The target is a transcription initiation factor IIB family protein, possibly just one domain of it.

Target sequence: MYSARDQVENEEWLAELDRASSRLDVSRQVVSRAGDLFLTHLPDEERSKRAVLAASLYVATLTESERRSQGDVAEAMEVSRLTIQQRWKEILDSTGLEPPSW

Starting nanobody, numbered sequentially along the chain: QVQLQESGGGLVQPGGSLRLSCIASGRTSSILAMGWFRQVPGKERTFVSGIELDGGTTYYVNSVKGRFTISRDRAKNTVYLQMNSLKPEDTAVYYCAAYDLLLGRYYWGQGTQVTVSS

Modelled complex:
Amino acid sequence: MYSARDQVENEEWLAELDRASSRLDVSRQVVSRAGDLFLTHLPDEERSKRAVLAASLYVATLTESERRSQGDVAEAMEVSRLTIQQRWKEILDSTGLEPPSW
Amino acid sequence: QVQLQESGGGLVQPGGSLRLSCIASGRTSSILAMGWFRQVPGKERTFVSGIELDGGTTYYVNSVKGRFTISRDRAKNTVYLQMNSLKPEDTAVYYCAAYDLLLGRYYWGQGTQVTVSS
Repeated sequence: MYSARDQVENEEWLAELDRASSRLDVSRQVVSRAGDLFLTHLPDEERSKRAVLAASLYVATLTESERRSQGDVAEAMEVSRLTIQQRWKEILDSTGLEPPSW
Repeated sequence: QVQLQESGGGLVQPGGSLRLSCIASGRTSSILAMGWFRQVPGKERTFVSGIELDGGTTYYVNSVKGRFTISRDRAKNTVYLQMNSLKPEDTAVYYCAAYDLLLGRYYWGQGTQVTVSS
């Protein structure tokens, strides 16, 4: 869970999320979900926040049925696709959805 | 809501090759991964190979590593299984599978027979 302080302290990242989501043309539902996932998984280090936000945005497109590819999300968030691939399943785990067992 | 159509099965000699294809149609937005399972009469369906549709991560059962290659054509919504160095133990009905992340379950094709025999 996250606090109102977490939201305030990360307002610039939430604004970056808004900009990236516009580039992807995703709904407000996706944006809201991505923000919640990001604030729930805040990393200890500031330098990791862009990666966590990108993976959170990707997962949000899956949970809200507005799928965008890892490549498109990576481009919108200015990270590598590998950055998303390394983190997205950990974030998905908090949603209760499970990838296939293989 | 998702339909899978396989093709490419047949009869081939040991050491030969086949290429299976599976085209997905319908509501595919929640399909996270596609792949292949196989079934020998009297036994349960078992995993062969899979590919995540985003990112392209591939998975193989040990018995086919180095011989089988899974790939996809994003533009055609199609997944392929290139099967090389085929052995009699590869004989089975091969099923295309698509994993729906939101439902937590698979969609299945009708199956295509692969027979490896002299």

Every structure and effect below was predicted by computer, and none was measured.

The first mutant, S30I/L32D, was predicted to bind less avidly than the starting design. In CDR1, Asp32 formed a salt bridge with target Arg67 but gave up the leucine's packing on target Trp88 and Pro99. Ile30 only grazed Arg67, and binder Ile31 lost its backbone hydrogen bond there. The new charge pair apparently did not cover the losses, so the original remained the working design.

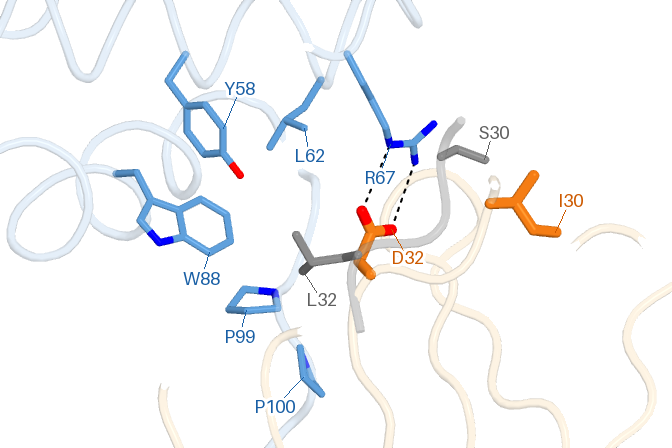
L32D and S30I near target Arg67, Trp88 and Pro99, with old side chains gray, new ones orange and target residues blue. The close-ups each come from a single predicted structure, whose polar contacts are dashed; some don't hold up in repeat predictions, and the text doesn't count them.

Modeling suggested that D54N/Y106P cost the binder much of its affinity, and no reliable complex emerged. Asp54 in CDR2 had hydrogen-bonded to target Tyr58, while Tyr106 in CDR3 had packed against and hydrogen-bonded to target Trp102. Asparagine drops the charge, and proline removes the aromatic ring and constrains the backbone, so either could have been responsible.

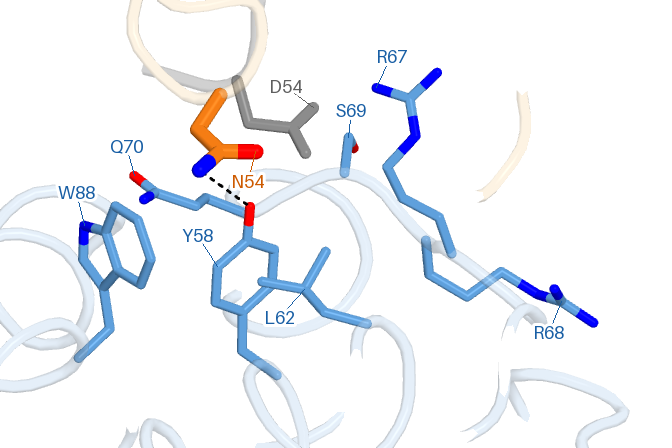
D54N with target Tyr58, Ser69 and Gln70.

Modeled next was G50T/Y59W/Y99R/L102Q, which appeared to impair binding severely and could not be placed with confidence. It disturbed several contacts together: CDR2 Tyr59 with target Lys89 and Trp102, CDR3 Tyr99 with target Glu98, Pro99 and Pro100, and CDR3 Leu102 with target Thr63. It also added bulk at binder position 50, beside Trp102.

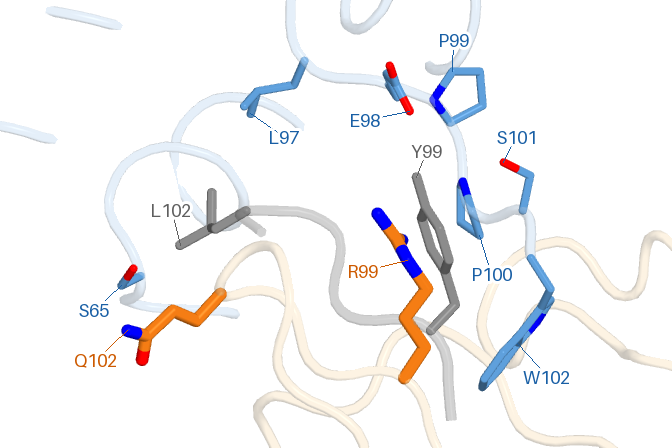
Y99R and L102Q with target Ser65 and the stretch from Leu97 to Trp102.

The S30I/T57D/L101I mutant was predicted to bind more avidly and became the working design. In CDR2, Asp57 kept the threonine's hydrogen bond to target Gln85 and added a salt bridge with target Arg81, a plausible benefit of putting an acid on this basic surface. Ile101 in CDR3 still packed on target Leu92 and Leu97, though no longer on Leu62, and Ile30 again just brushed Arg67. No replacement could be credited alone.

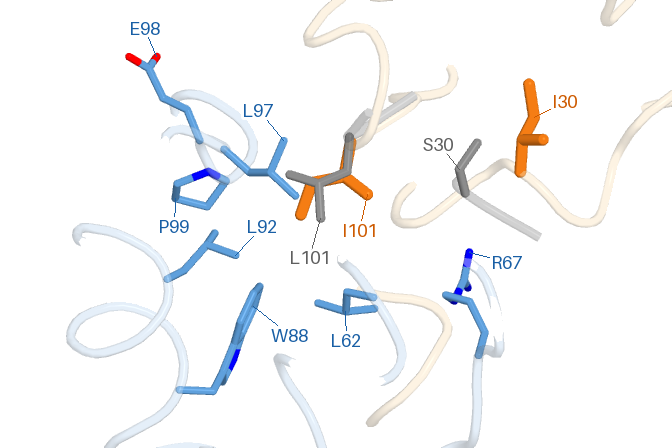
L101I and S30I with target Leu62, Arg67, Leu92 and Leu97.

Upon I51Y/E52V/D57W/Y99A, modeled affinity fell sharply and no dependable pose was found. Hydrophobic side chains replaced both Glu52 and Asp57, the CDR2 partners of target Lys89 and Arg81, while alanine removed the ring lying on target Pro99 and Pro100. Those losses seemed explanation enough, whatever binder Tyr51 did.

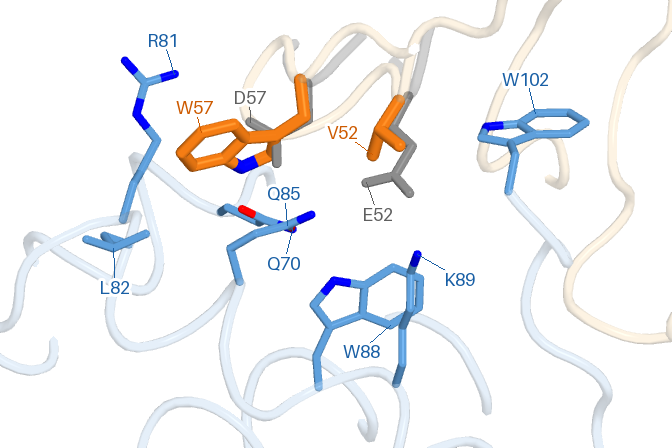
D57W and E52V with target Arg81, Gln85 and Lys89.

When modeled, I51P/D54H also appeared to impair binding badly, leaving the pose uncertain. Binder Asp54 had by now been bonding with target Tyr58, Arg67 and Gln70, and histidine could not reproduce its salt bridge to the arginine. Binder Ile51 hardly met the target, but a proline there may have distorted the strand leading into CDR2.

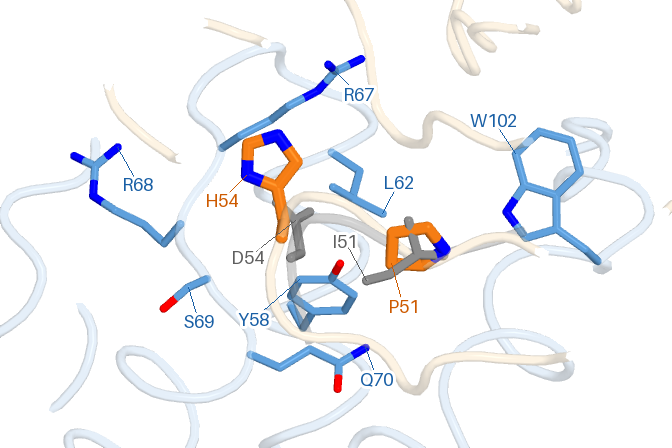
D54H and I51P with target Tyr58, Arg67, Gln70 and Trp102.

The I51Q/D57G/I101L mutant was expected to bind less well than the working design. Restoring binder Leu101 recovered the packing on target Leu62, and Gln51 stayed as peripheral as the isoleucine. Gly57, however, lost the salt bridge to target Arg81 and the hydrogen bond to Gln85, the most obvious candidate for the decline.

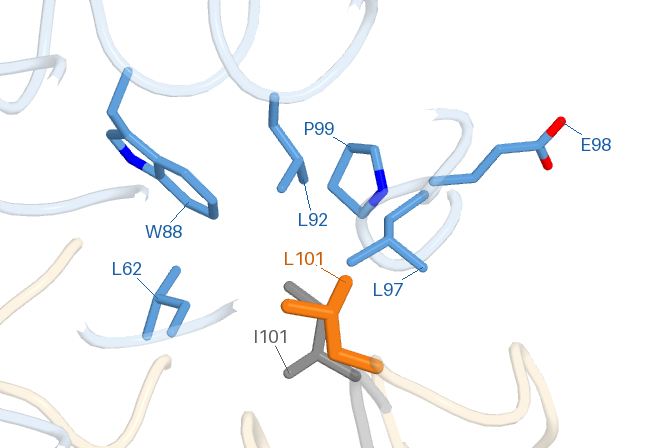
I101L with target Leu62, Leu92 and Leu97.

Modeling indicated a large loss of affinity for I31Y/Y106F. Binder Phe106 still packed on target Trp102 but, lacking the hydroxyl, lost the hydrogen bonds to target Ser101. In CDR1, Tyr31 did not keep the backbone hydrogen bond to target Arg67. The Asp57 salt bridge to target Arg81 vanished too, hinting at a wider shift.

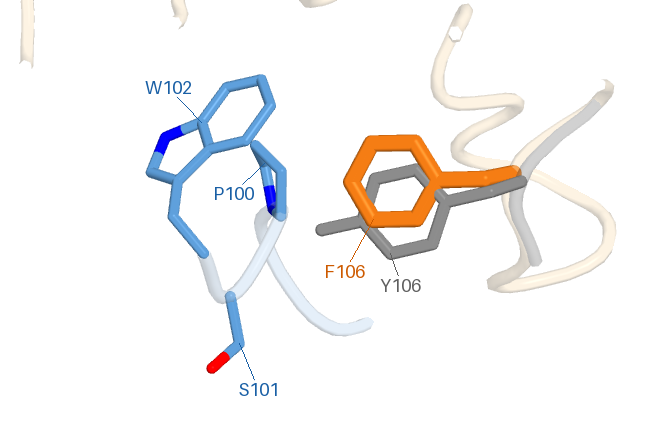
Y106F with target Pro100, Ser101 and Trp102.

G35S/Y59R/Y99Q appeared to weaken binding in the prediction. Binder Ser35 and Arg59 both packed on target Trp102, but Arg59 lost the tyrosine's hydrogen bonds to target Gln85 and Lys89. Gln99 reached the backbone of target Ser101 while abandoning Glu98, Pro99 and Pro100. Aromatic rings stack well on prolines, and a flexible amide was probably a poor substitute.

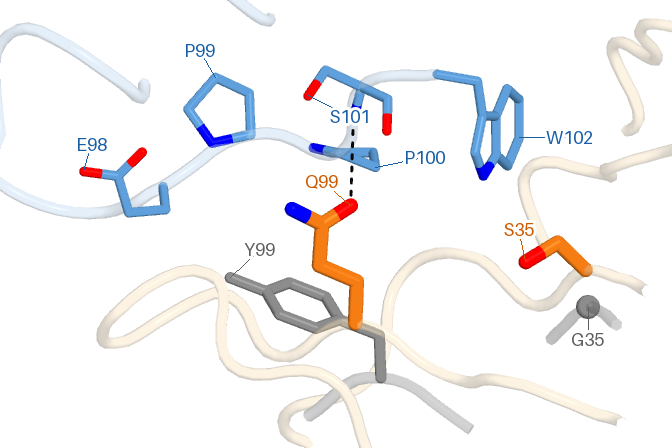
Y99Q and G35S with target residues Glu98 through Trp102.

The L32N/L102Y mutant was predicted to bind more avidly and was carried forward. Both binder leucines had made only glancing contact in the working design. Asn32 remained marginal, whereas Tyr102 hydrogen-bonded to the backbone of target Leu62. That bond may have helped, although Ile101 stopped packing on target Leu92.

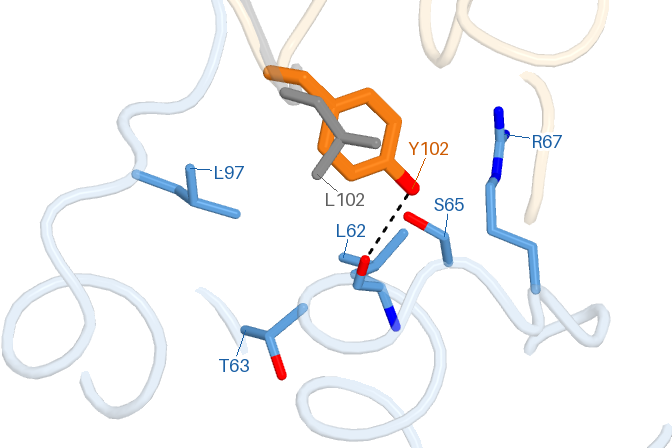
L102Y with target Leu62, Thr63 and Ser65.

With N32D/Y102L, the binder lost affinity in the model. Leu102 traded that hydrogen bond for packing on target Thr63 and Ser65. Asp32 gained a salt bridge to target Arg67, but binder Asp54 lost its own, and the backbones of binder Ser29 and Ile31 let go of the arginine. The new acid seemed to displace existing interactions.

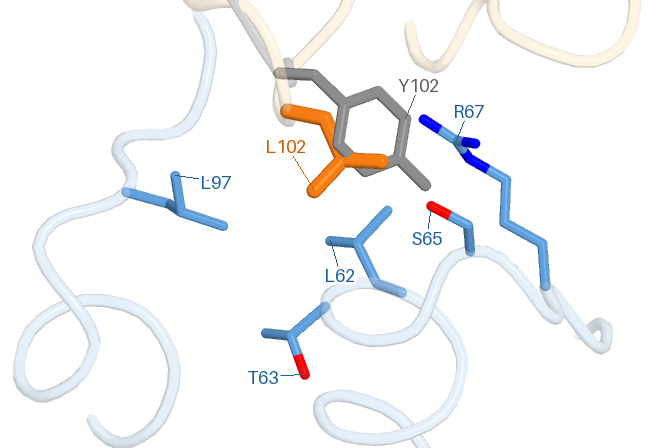
Y102L with target Leu62, Thr63 and Ser65.

G55L/Y102V appeared to damage modeled binding heavily and gave no trustworthy complex. The backbone of CDR2 Gly55 had hydrogen-bonded to target Arg81, and leucine may not tolerate the same loop geometry. Valine also lacks the hydroxyl available to binder Tyr102 for bonding with target Leu62.

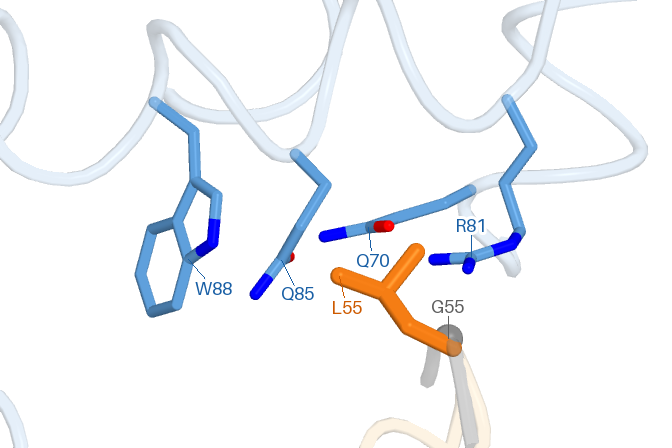
G55L laid onto the working design's pose, with target Gln70, Arg81, Gln85 and Trp88.

The I31Y/I101H mutant was expected to bind far less avidly, again without a credible pose. Histidine put a polar ring where binder Ile101 had sat loosely among target Leu62, Trp88, Leu92 and Leu97. Since I31Y had already featured in a large predicted loss, the histidine could not be blamed alone.

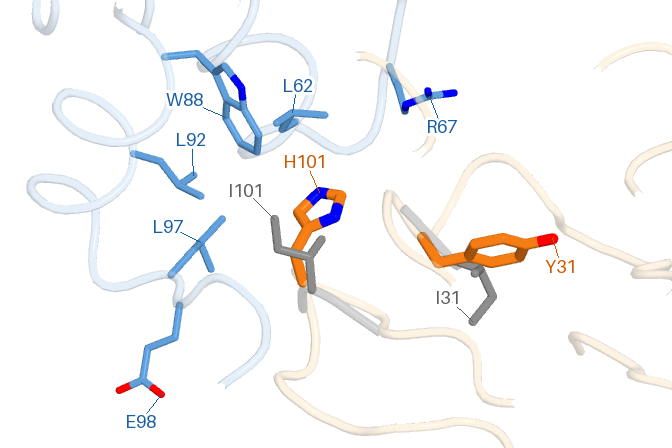
I101H and I31Y with target Leu62, Arg67, Trp88, Leu92 and Leu97.

Modeling suggested that S29T/N32D/L53W/Y102L gained affinity, making it the working design. Asp32 again paired with target Arg67, and Leu102 packed on target Thr63 and Ser65. This time the backbone of binder Ile30 took over hydrogen bonding to Arg67, and binder Ala33 packed on target Pro100. Because N32D/Y102L alone had fared worse, S29T, L53W or both evidently tipped the balance. The contacts did not show how: Thr29 only skimmed Arg67, and Trp53 had no stable target contact.

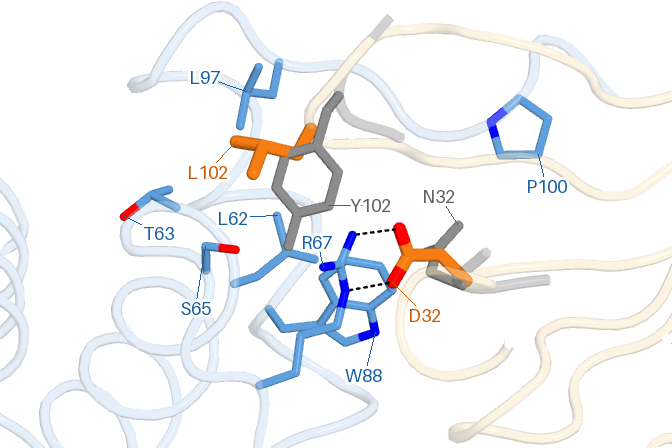
Y102L and N32D with target Thr63, Ser65, Arg67 and Trp88.

As modeled, G50R/I51Q appeared to impair binding greatly. Binder Arg50 packed on target Pro100 and Trp102, but binder Ala33 lost both of those contacts and Tyr59 came off Trp102, while Gln51 stayed clear of the target. The long arginine probably crowded a space that glycine had left open for the tryptophan.

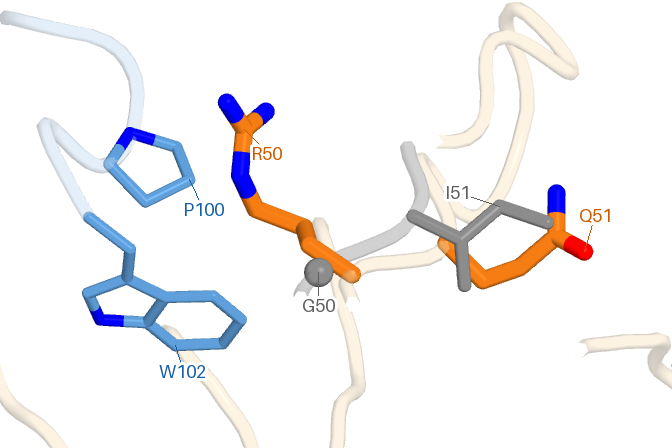
G50R and I51Q with target Pro100 and Trp102.

The E52D/L102H mutant was expected to bind much less avidly. Binder Asp52 kept the hydrogen bond to target Gln85 but lost the salt bridge to Lys89, consistent with its shorter reach. Binder Asp57, which had been sharing that lysine, lost it as well. His102 failed to reproduce the leucine's packing on target Thr63 and Ser65.

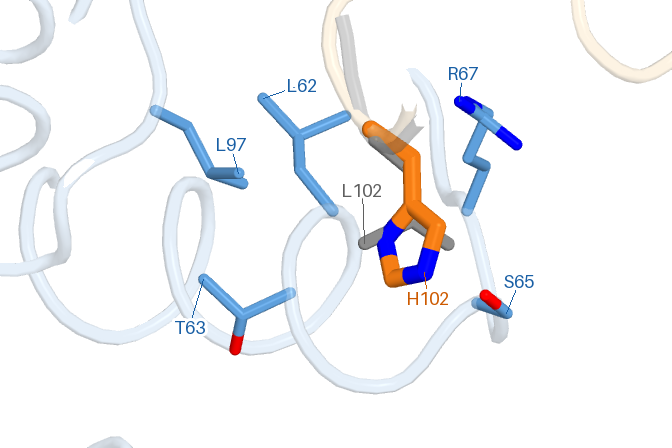
L102H with target Leu62, Thr63 and Ser65.

Upon T29W/D54Q, modeled affinity dropped steeply. Binder Trp29 was as marginal against target Arg67 as the threonine had been. Gln54 packed on target Tyr58 and Ser69 but lost the aspartate's hydrogen bonds to Tyr58 and the Gln70 backbone, suggesting that this site suited a short carboxylate.

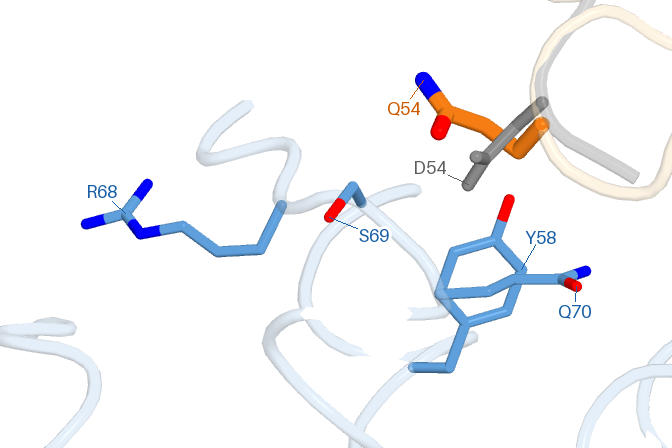
D54Q with target Tyr58, Ser69 and Gln70.

The best design overall was therefore the one reached with S29T/N32D/L53W/Y102L, which differed from the start by S29T/S30I/L32D/L53W/T57D/L101I. It had a confidently modeled interface and was predicted to bind far better than the original.

Final sequence: QVQLQESGGGLVQPGGSLRLSCIASGRTTIIDAMGWFRQVPGKERTFVSGIEWDGGDTYYVNSVKGRFTISRDRAKNTVYLQMNSLKPEDTAVYYCAAYDILLGRYYWGQGTQVTVSS

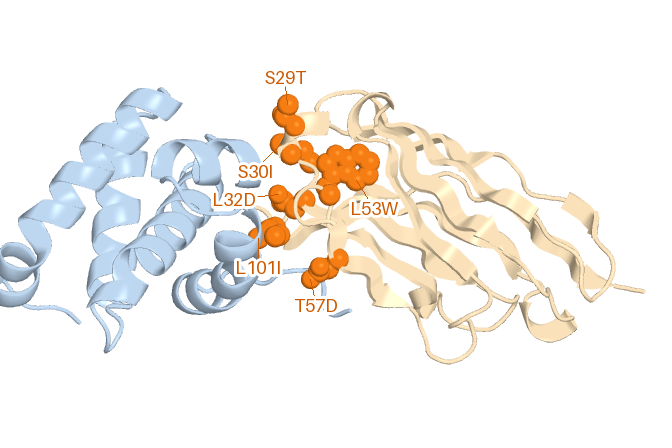
The whole final complex, with the target pale blue, the binder pale orange and side chains that differ from the start as orange spheres.

The predictions favored acidic binder residues facing the target's basic and polar groups: Glu52 and Asp57 at target Gln85 and Lys89, and Asp54 at target Tyr58 and Gln70. Target Arg67 was held by the CDR1 backbone and by binder Asp32 and Asp100, though Asp32 appeared in a gain only alongside S29T/L53W.

They also favored enclosing the target's Pro99-to-Trp102 tail with binder Phe47, Tyr59, Tyr99 and Tyr106, leaving room through small residues at Ala33 and Gly50. An aliphatic side chain at binder position 101 suited the hydrophobic patch of target Leu62, Trp88, Leu92 and Leu97, while position 102 accepted leucine or tyrosine depending on context.

On this evidence, I would avoid removing or shortening the CDR2 acids, enlarging binder Gly50 or Gly55, or replacing binder Ile31, Ile51 or the interface tyrosines at 59, 99 and 106. Each of those replacements came with others, so these are patterns in the predictions and not isolated effects.